Designing a nanobody against a Pseudoxanthomonas response regulator

The target was a response regulator receiver domain-containing protein from Pseudoxanthomonas.

Target sequence: MTDARRLLLIDDEVDLLDILSDAFEIAGFEVVTAIDGQKAMACLHDGTHFDVVISDVAMPGNISGIDVAREAAALYPDARVILASGHPRAELPPLPDRVRYLPKPYRVTQLLQTINAAD

Starting nanobody, numbered sequentially along the chain: EVQLVESGGGLVQPGGSLRLSCAASGFTFSTYIIAWFRQAPGKEREFVAESLRPSYIYYGASVVGRFTMSRDDSKNTVYLQMNSLRAEDTAVYYCAAFDLAGPEGTFSYWGQGTLVTVSS

Predicted starting complex, target first:
Amino acid sequence: MTDARRLLLIDDEVDLLDILSDAFEIAGFEVVTAIDGQKAMACLHDGTHFDVVISDVAMPGNISGIDVAREAAALYPDARVILASGHPRAELPPLPDRVRYLPKPYRVTQLLQTINAAD
Amino acid sequence: EVQLVESGGGLVQPGGSLRLSCAASGFTFSTYIIAWFRQAPGKEREFVAESLRPSYIYYGASVVGRFTMSRDDSKNTVYLQMNSLRAEDTAVYYCAAFDLAGPEGTFSYWGQGTLVTVSS
């Protein structure tokens, strides 16, 4: 029984999900992955608590990473919510104040430091 | 004992190429992010490139398109192929390792560095 932080990782690129989830598990997270916004929403509402949510913006289907980030921020007030995009921040719709933007491509070391940073 | 040893530095003319190597002993790369940094005289250390996996490599803006990092986990060795070298690439180049499982969230192991001089 551990206090390992749970991390939801959302991206439609399966190979990237595999690489990043393996790295986060080595770093001590319990990782749940989702390939689209619909699966991500199901994960958020499954009664499982998440400490970190990381989502790509552009995903297939009707639910964007922005939608997921808004929902995660509302459901988990203490969670670290990160939205990753290949588009500049200025090209994105407004984000909730608690959601952090991370440009793609990103350094994995930068992402880990962002997750672990004190507020 | 964990060690990182860089090699391949030297003197090269502008427009030339060099290939650096970094050999690790005392650990395996599979749970580490491996990176190249450089430090020119009188300047702060600058990020060059990092690799989470052989297929996942990020480059600093000043070197993207000119430098290629590769990683051979079976040999515990990383490489930095430096092409189209410029005078501003003159620096001591360091190999460093970030322990994914470590609590510090920082590069914990550093090599001694190898000097690259780009001069006409």

Nothing here was measured in a lab: all structures and effects on binding were computed.

The first candidate carried threonine in place of Ser30, isoleucine in place of Leu52 and arginine in place of Tyr58, which together weakened predicted binding. Tyr58 had rested against the target's Pro105, Tyr106 and Arg107, whereas arginine offered only a hydrogen bond to the Tyr106 backbone. Ile52 lost the target's Ala23, Thr30 changed little, and the binder's Glu50 lost its salt bridge to Arg107. The starting design remained the template, the base for further substitutions.

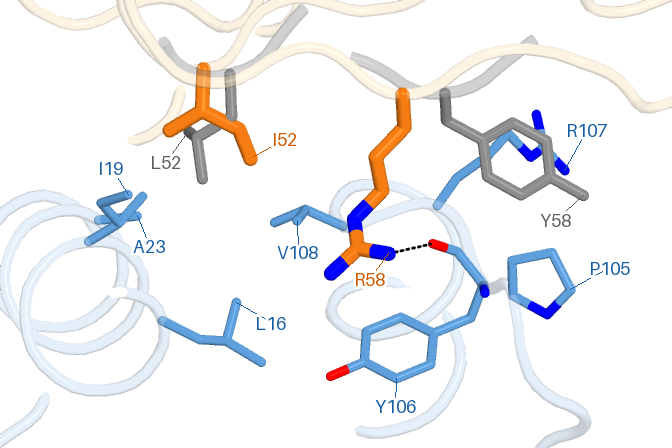
Isoleucine at 52 and arginine at 58 near the target's Ala23, Tyr106 and Arg107, with old side chains gray, new ones orange and target residues blue. Here and below, any dashes link polar atoms that lie close in one sampled model; the discussion ignores those that don't recur across predictions.

A candidate with arginine in place of Ser30, histidine in place of Tyr32 and tryptophan in place of Gly105 was predicted to perform better than the template. Glycine had only grazed the target's Gln113, but Trp105 lay against Ala27, Phe29, Leu112 and Asn116, and its backbone hydrogen-bonded to Gln113. Arg30 formed a salt bridge with the target's Asp22, while position 32 still made no lasting contact. Covering a largely hydrophobic patch plausibly helped, though no substitution was tested alone here. All three entered the template.

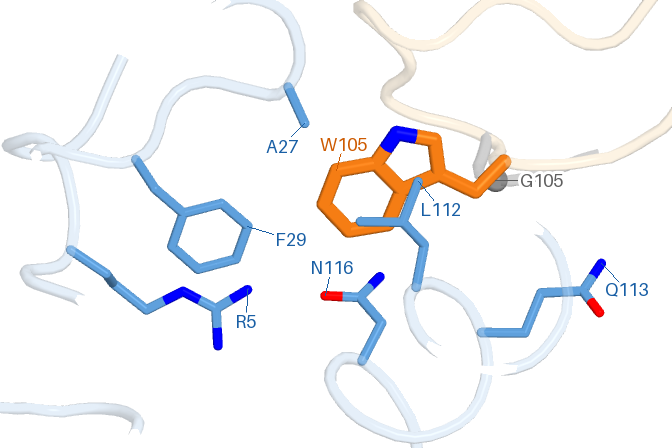
Tryptophan in place of Gly105, with the target's Ala27, Phe29, Leu112 and Asn116.

With tyrosine in place of Arg30, modelled affinity held about steady. The salt bridge to the target's Asp22 became a hydrogen bond, and the ring leaned on Ile26, perhaps an even trade. The template kept arginine.

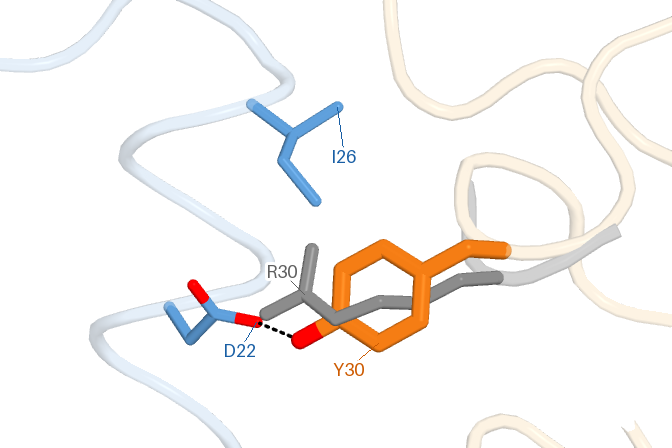
Tyrosine in place of Arg30, beside the target's Asp22 and Ile26.

If tyrosine were put in place of Trp105, binding would be expected to stay much the same. The smaller ring lost the target's Ala27 and Phe29 but kept Leu112, Asn116 and the hydrogen bond to Gln113, which apparently sufficed. Tryptophan stayed.

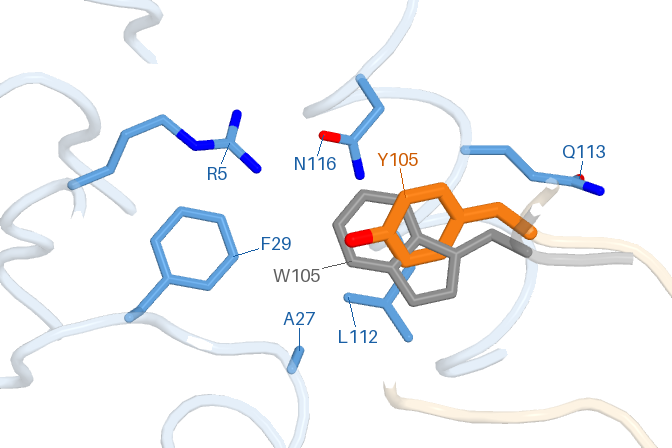
Tyrosine in place of Trp105, with the target's Phe29, Leu112 and Asn116.

Modelling tryptophan in place of Leu100 suggested poorer binding. Leucine had touched the target's Ala23 and Ile26, while tryptophan reached Ala23, Phe24, Ala27 and Leu112. Elsewhere, the binder's Glu50 lost its salt bridge and Tyr56 its hydrogen bond, so the bulky ring may have won local contact by unsettling the wider fit.

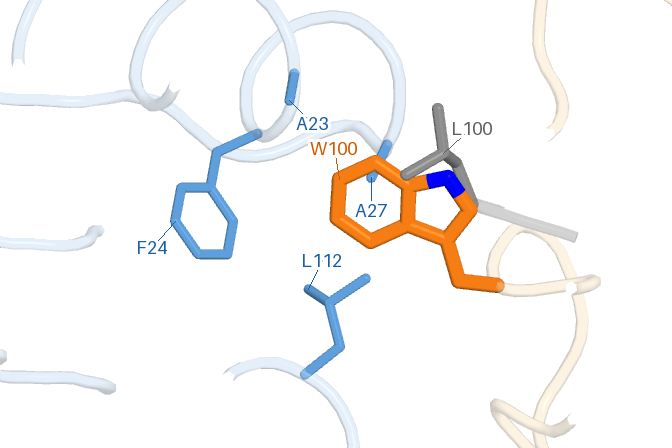
Tryptophan in place of Leu100 near the target's Ala23, Phe24 and Leu112, with the old binder laid onto the new pose.

Leucine in place of Glu50 greatly weakened predicted binding. Glutamate had lain against the target's Arg107 and Thr109, forming a salt bridge with the first and a hydrogen bond with the second. A leucine side chain can do neither, which probably explains why this candidate could not be placed reliably on the target.

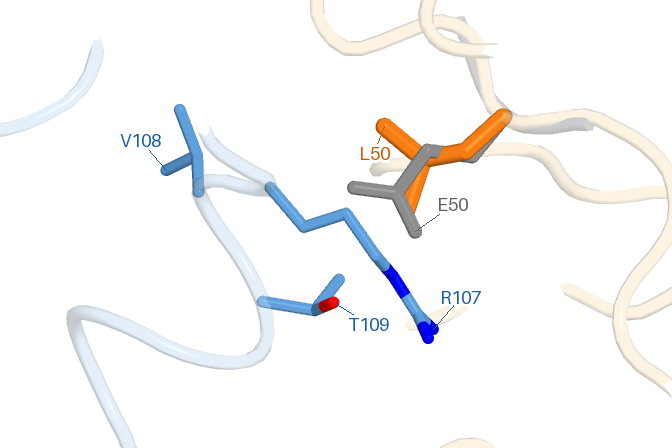
Leucine in place of Glu50, laid onto the earlier pose beside the target's Arg107 and Thr109.

A candidate with serine in place of Thr31, isoleucine in place of Tyr56 and isoleucine in place of Phe107 performed far worse than the template in the predictions. Tyr56 had met the target's Leu16, Leu20 and Val108 and hydrogen-bonded to the Tyr106 backbone, but isoleucine reached only Ile19. Ser31 loosened the contact with the target's Ile26, and Ile107 let go of Thr109. Each smaller side chain gave something up, so the cost may have been shared.

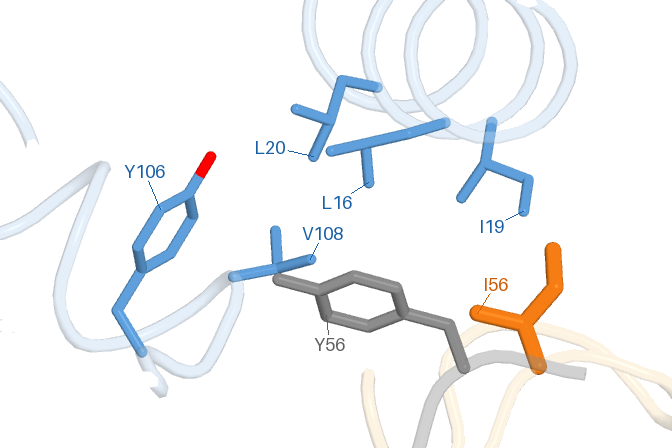
Isoleucine in place of Tyr56, with the target's Leu16, Ile19, Leu20 and Tyr106.

When the binder took lysine in place of Ala101, its computed affinity hardly moved. Alanine had only brushed the target's Ile26 and Ala27, and lysine brushed Ile26, suggesting an edge position where a charge can stay in water. The template kept alanine.

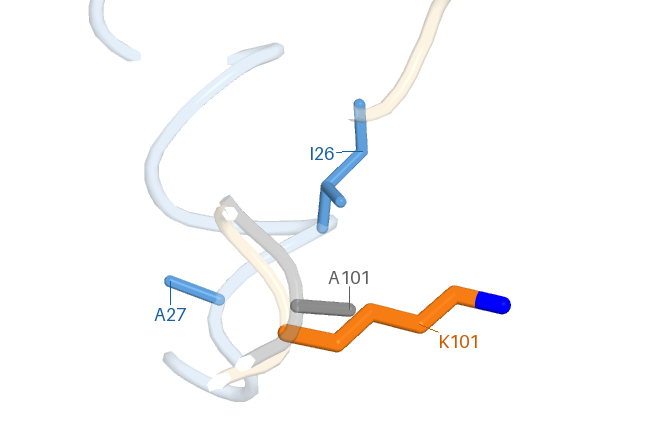
Lysine in place of Ala101, near the target's Ile26 and Ala27.

With asparagine in place of Arg30, tyrosine in place of Phe98 and proline in place of Phe107, binding would be expected to suffer. Asn30 lost the salt bridge to the target's Asp22, and Pro107 lost contact with Thr109. Tyr98 kept the target's Thr109 and gained a hydrogen bond to Arg107, but left Leu112 and Gln113. Proline may also have constrained the binder's CDR3 loop, where Trp105 slipped off the target's Phe29.

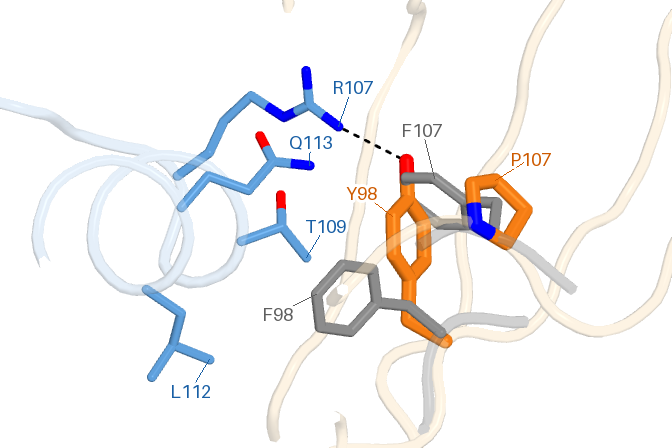
Tyrosine at 98 and proline at 107, with the target's Arg107, Thr109 and Leu112.

Modelling leucine in place of Phe98 suggested better binding. Phenylalanine had touched the target's Thr109, Leu112 and Gln113, and leucine kept only Thr109. However, the binder's Leu52, Tyr56 and Trp105 picked up the target's Val108, Ile19 and Ile115 respectively, although Tyr56 lost Leu20 and its hydrogen bond. The smaller residue may have let the surrounding interface settle more comfortably. Leu98 joined the template.

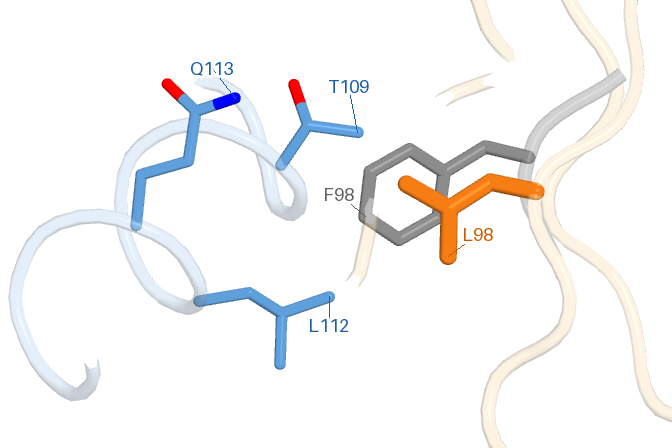
Leucine in place of Phe98, with the target's Thr109, Leu112 and Gln113.

Tryptophan in place of both Leu52 and Leu100, with phenylalanine in place of Trp105, sharply weakened predicted binding. Trp52 lost the target's Val108, and Phe105 lost Phe29 and Ile115. Trp100 again left the target's Ile26 and spread over more of its surface. Two large rings replacing leucines may have crowded the area around the target's Ala23.

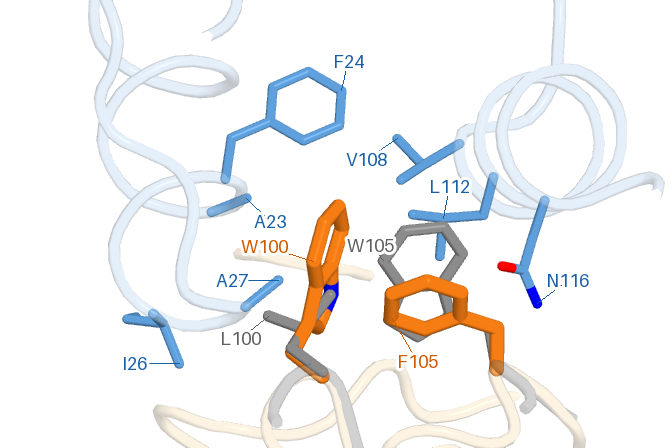
Phenylalanine at 105 and tryptophan at 100, with the target's Ala23, Ala27 and Leu112.

A candidate with glycine in place of Thr31, asparagine in place of Glu50 and phenylalanine in place of Arg53 was predicted to fare far worse than the template. It had no dependable pose from which to read contacts. The old residues had supplied contact with the target's Ile26 and salt bridges to Arg107 and Asp22, and removing both charges was a likely burden.

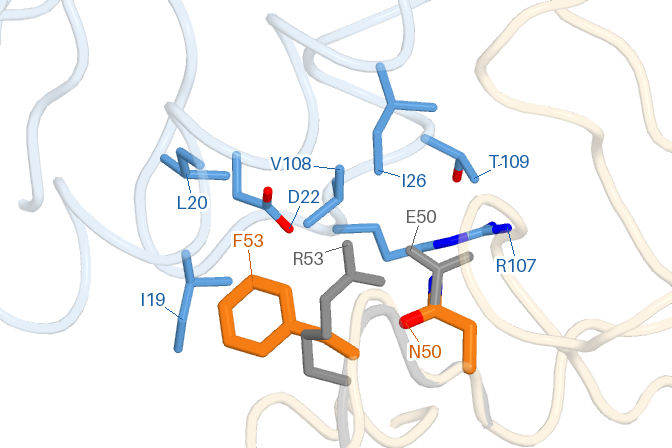
Asparagine at 50 and phenylalanine at 53, laid onto the earlier pose near the target's Asp22 and Arg107.

With serine in place of Ile33, phenylalanine in place of Leu52 and tyrosine in place of Trp105, modelled affinity fell steeply. Ser33 gave up the target's Val108 and Thr109, Phe52 added Ile26, and Tyr105 lost Ala27, Phe29 and Ile115. The binder's Glu50 also lost a hydrogen bond to the target's backbone. Since Tyr105 alone had been tolerated in the previous template, suspicion fell more on positions 33 and 52.

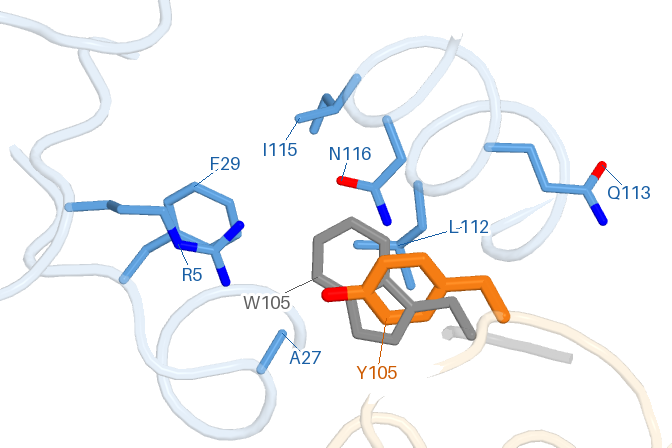
Tyrosine in place of Trp105, with the target's Ala27, Phe29, Leu112 and Ile115.

If lysine were put in place of Leu100, binding would be expected to deteriorate severely. Leucine had sat on the target's nonpolar Ala23 and Ile26, and the lysine candidate found no convincing pose. The likely reason was the cost of taking a charge out of water and pressing it against a greasy surface.

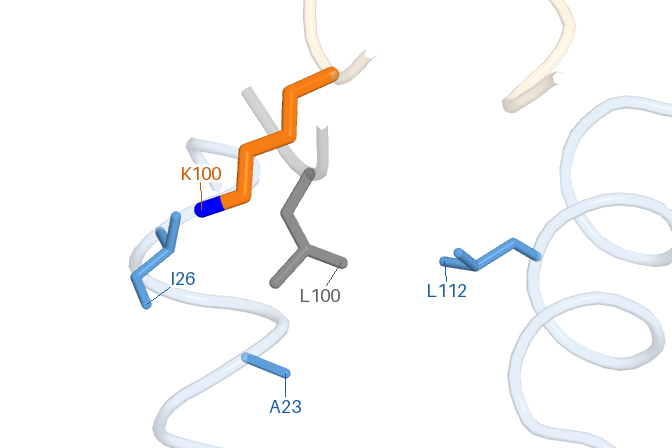
Lysine in place of Leu100, laid onto the earlier pose by the target's Ala23 and Ile26.

Calculations on aspartate in place of Glu50, tryptophan in place of Tyr58 and methionine in place of Leu100 pointed to poorer binding. Trp58 kept tyrosine's partners, and Met100 traded the target's Ile26 for Leu112. Asp50 preserved the salt bridge to the target's Arg107 but lost the hydrogen bonds to Val108 and Thr109, hinting that glutamate's length mattered along with its charge.

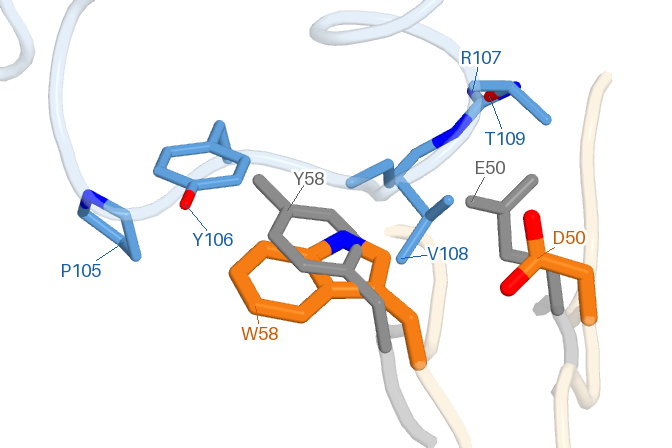
Tryptophan at 58 and aspartate at 50, along the target's Pro105 to Thr109.

Arginine in place of Glu50, phenylalanine in place of Leu52 and isoleucine in place of Ala101 weakened predicted binding drastically. No trustworthy pose emerged. Reversing the charge that had paired with the target's Arg107 probably caused repulsion, though the other substitutions may have contributed.

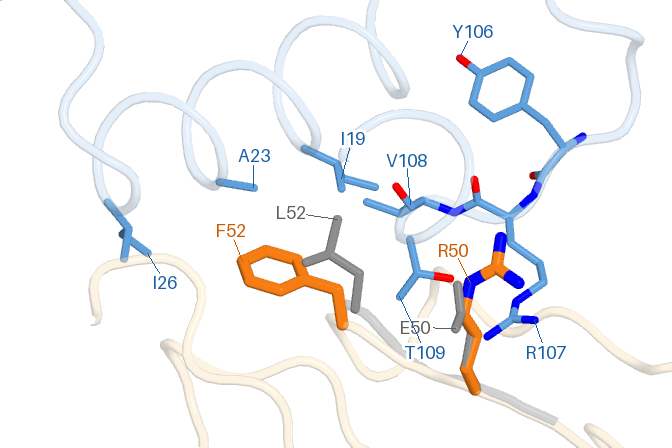
Arginine at 50 and phenylalanine at 52, laid onto the earlier pose near the target's Ile19 and Arg107.

A candidate with aspartate in place of Ile33, alanine in place of Glu50 and valine in place of Leu52 came out far below the template in predicted binding. Its position on the target was uncertain. All three original residues had engaged the target's Val108, so adding a charge beside that valine while removing glutamate's bonds plausibly undermined the site.

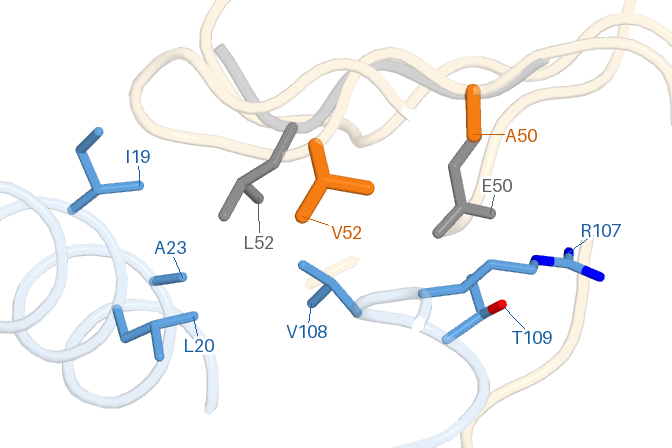
Valine at 52 and alanine at 50, laid onto the earlier pose near the target's Ile19, Arg107 and Val108.

With serine back in place of Arg30, computed affinity stayed roughly level. Serine merely skimmed the target's Ile26, and the salt bridges to Asp22 from binder positions 30 and 53 both disappeared. Those pairings apparently added little, which made Trp105 the likelier source of the gain when it arrived with Arg30. The template was unchanged.

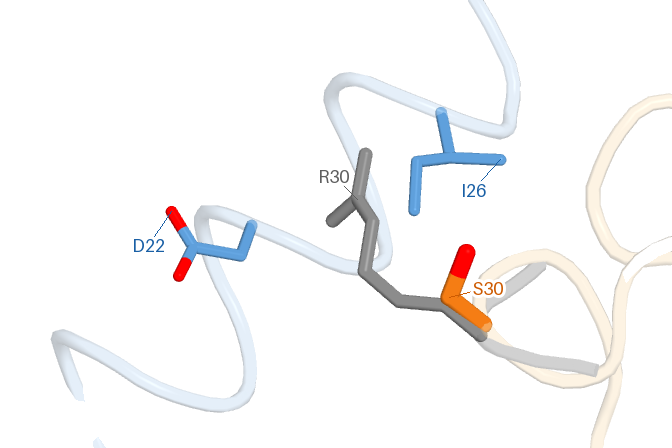
Serine in place of Arg30, beside the target's Asp22 and Ile26.

The best design overall carried Arg30, His32, Leu98 and Trp105. It had a confidently modelled interface and was predicted to bind far better than the starting nanobody.

Final sequence: EVQLVESGGGLVQPGGSLRLSCAASGFTFRTHIIAWFRQAPGKEREFVAESLRPSYIYYGASVVGRFTMSRDDSKNTVYLQMNSLRAEDTAVYYCAALDLAGPEWTFSYWGQGTLVTVSS

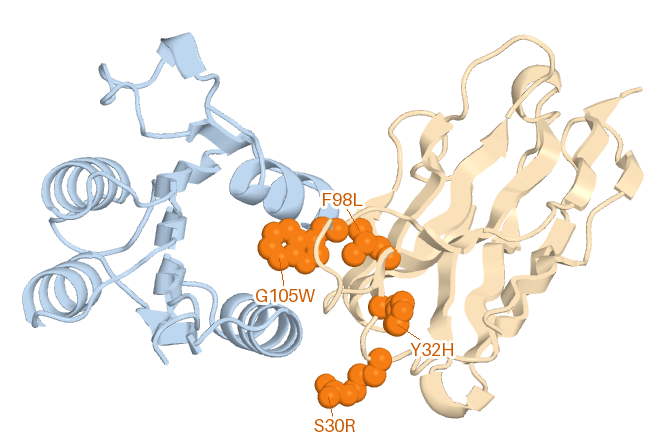
The final complex, with the target pale blue, the binder pale orange and side chains that differ from the start as orange spheres.

Most consistently, the predictions favored glutamate at binder position 50, with the charge to pair with the target's Arg107 and the reach to hydrogen-bond to Val108 and Thr109. Every candidate that replaced it did worse. They also favored an aromatic residue at 105, tryptophan or perhaps tyrosine, over the target's Leu112 and Asn116, leucine rather than phenylalanine at 98, and leucine at 100 against the target's Ala23 and Ile26.

The binder's Ile33, Leu52, Tyr56, Tyr58 and Phe107 supplied further hydrophobic and aromatic contact and looked worth keeping, although each was only changed alongside other residues. Position 30 was permissive, and 101 accepted lysine. The things to avoid, by these predictions, were losing Glu50, putting a positive charge or a bulky ring at 100, and shrinking several contact residues at once. Touching more of the target from one position was no guarantee of better predicted binding.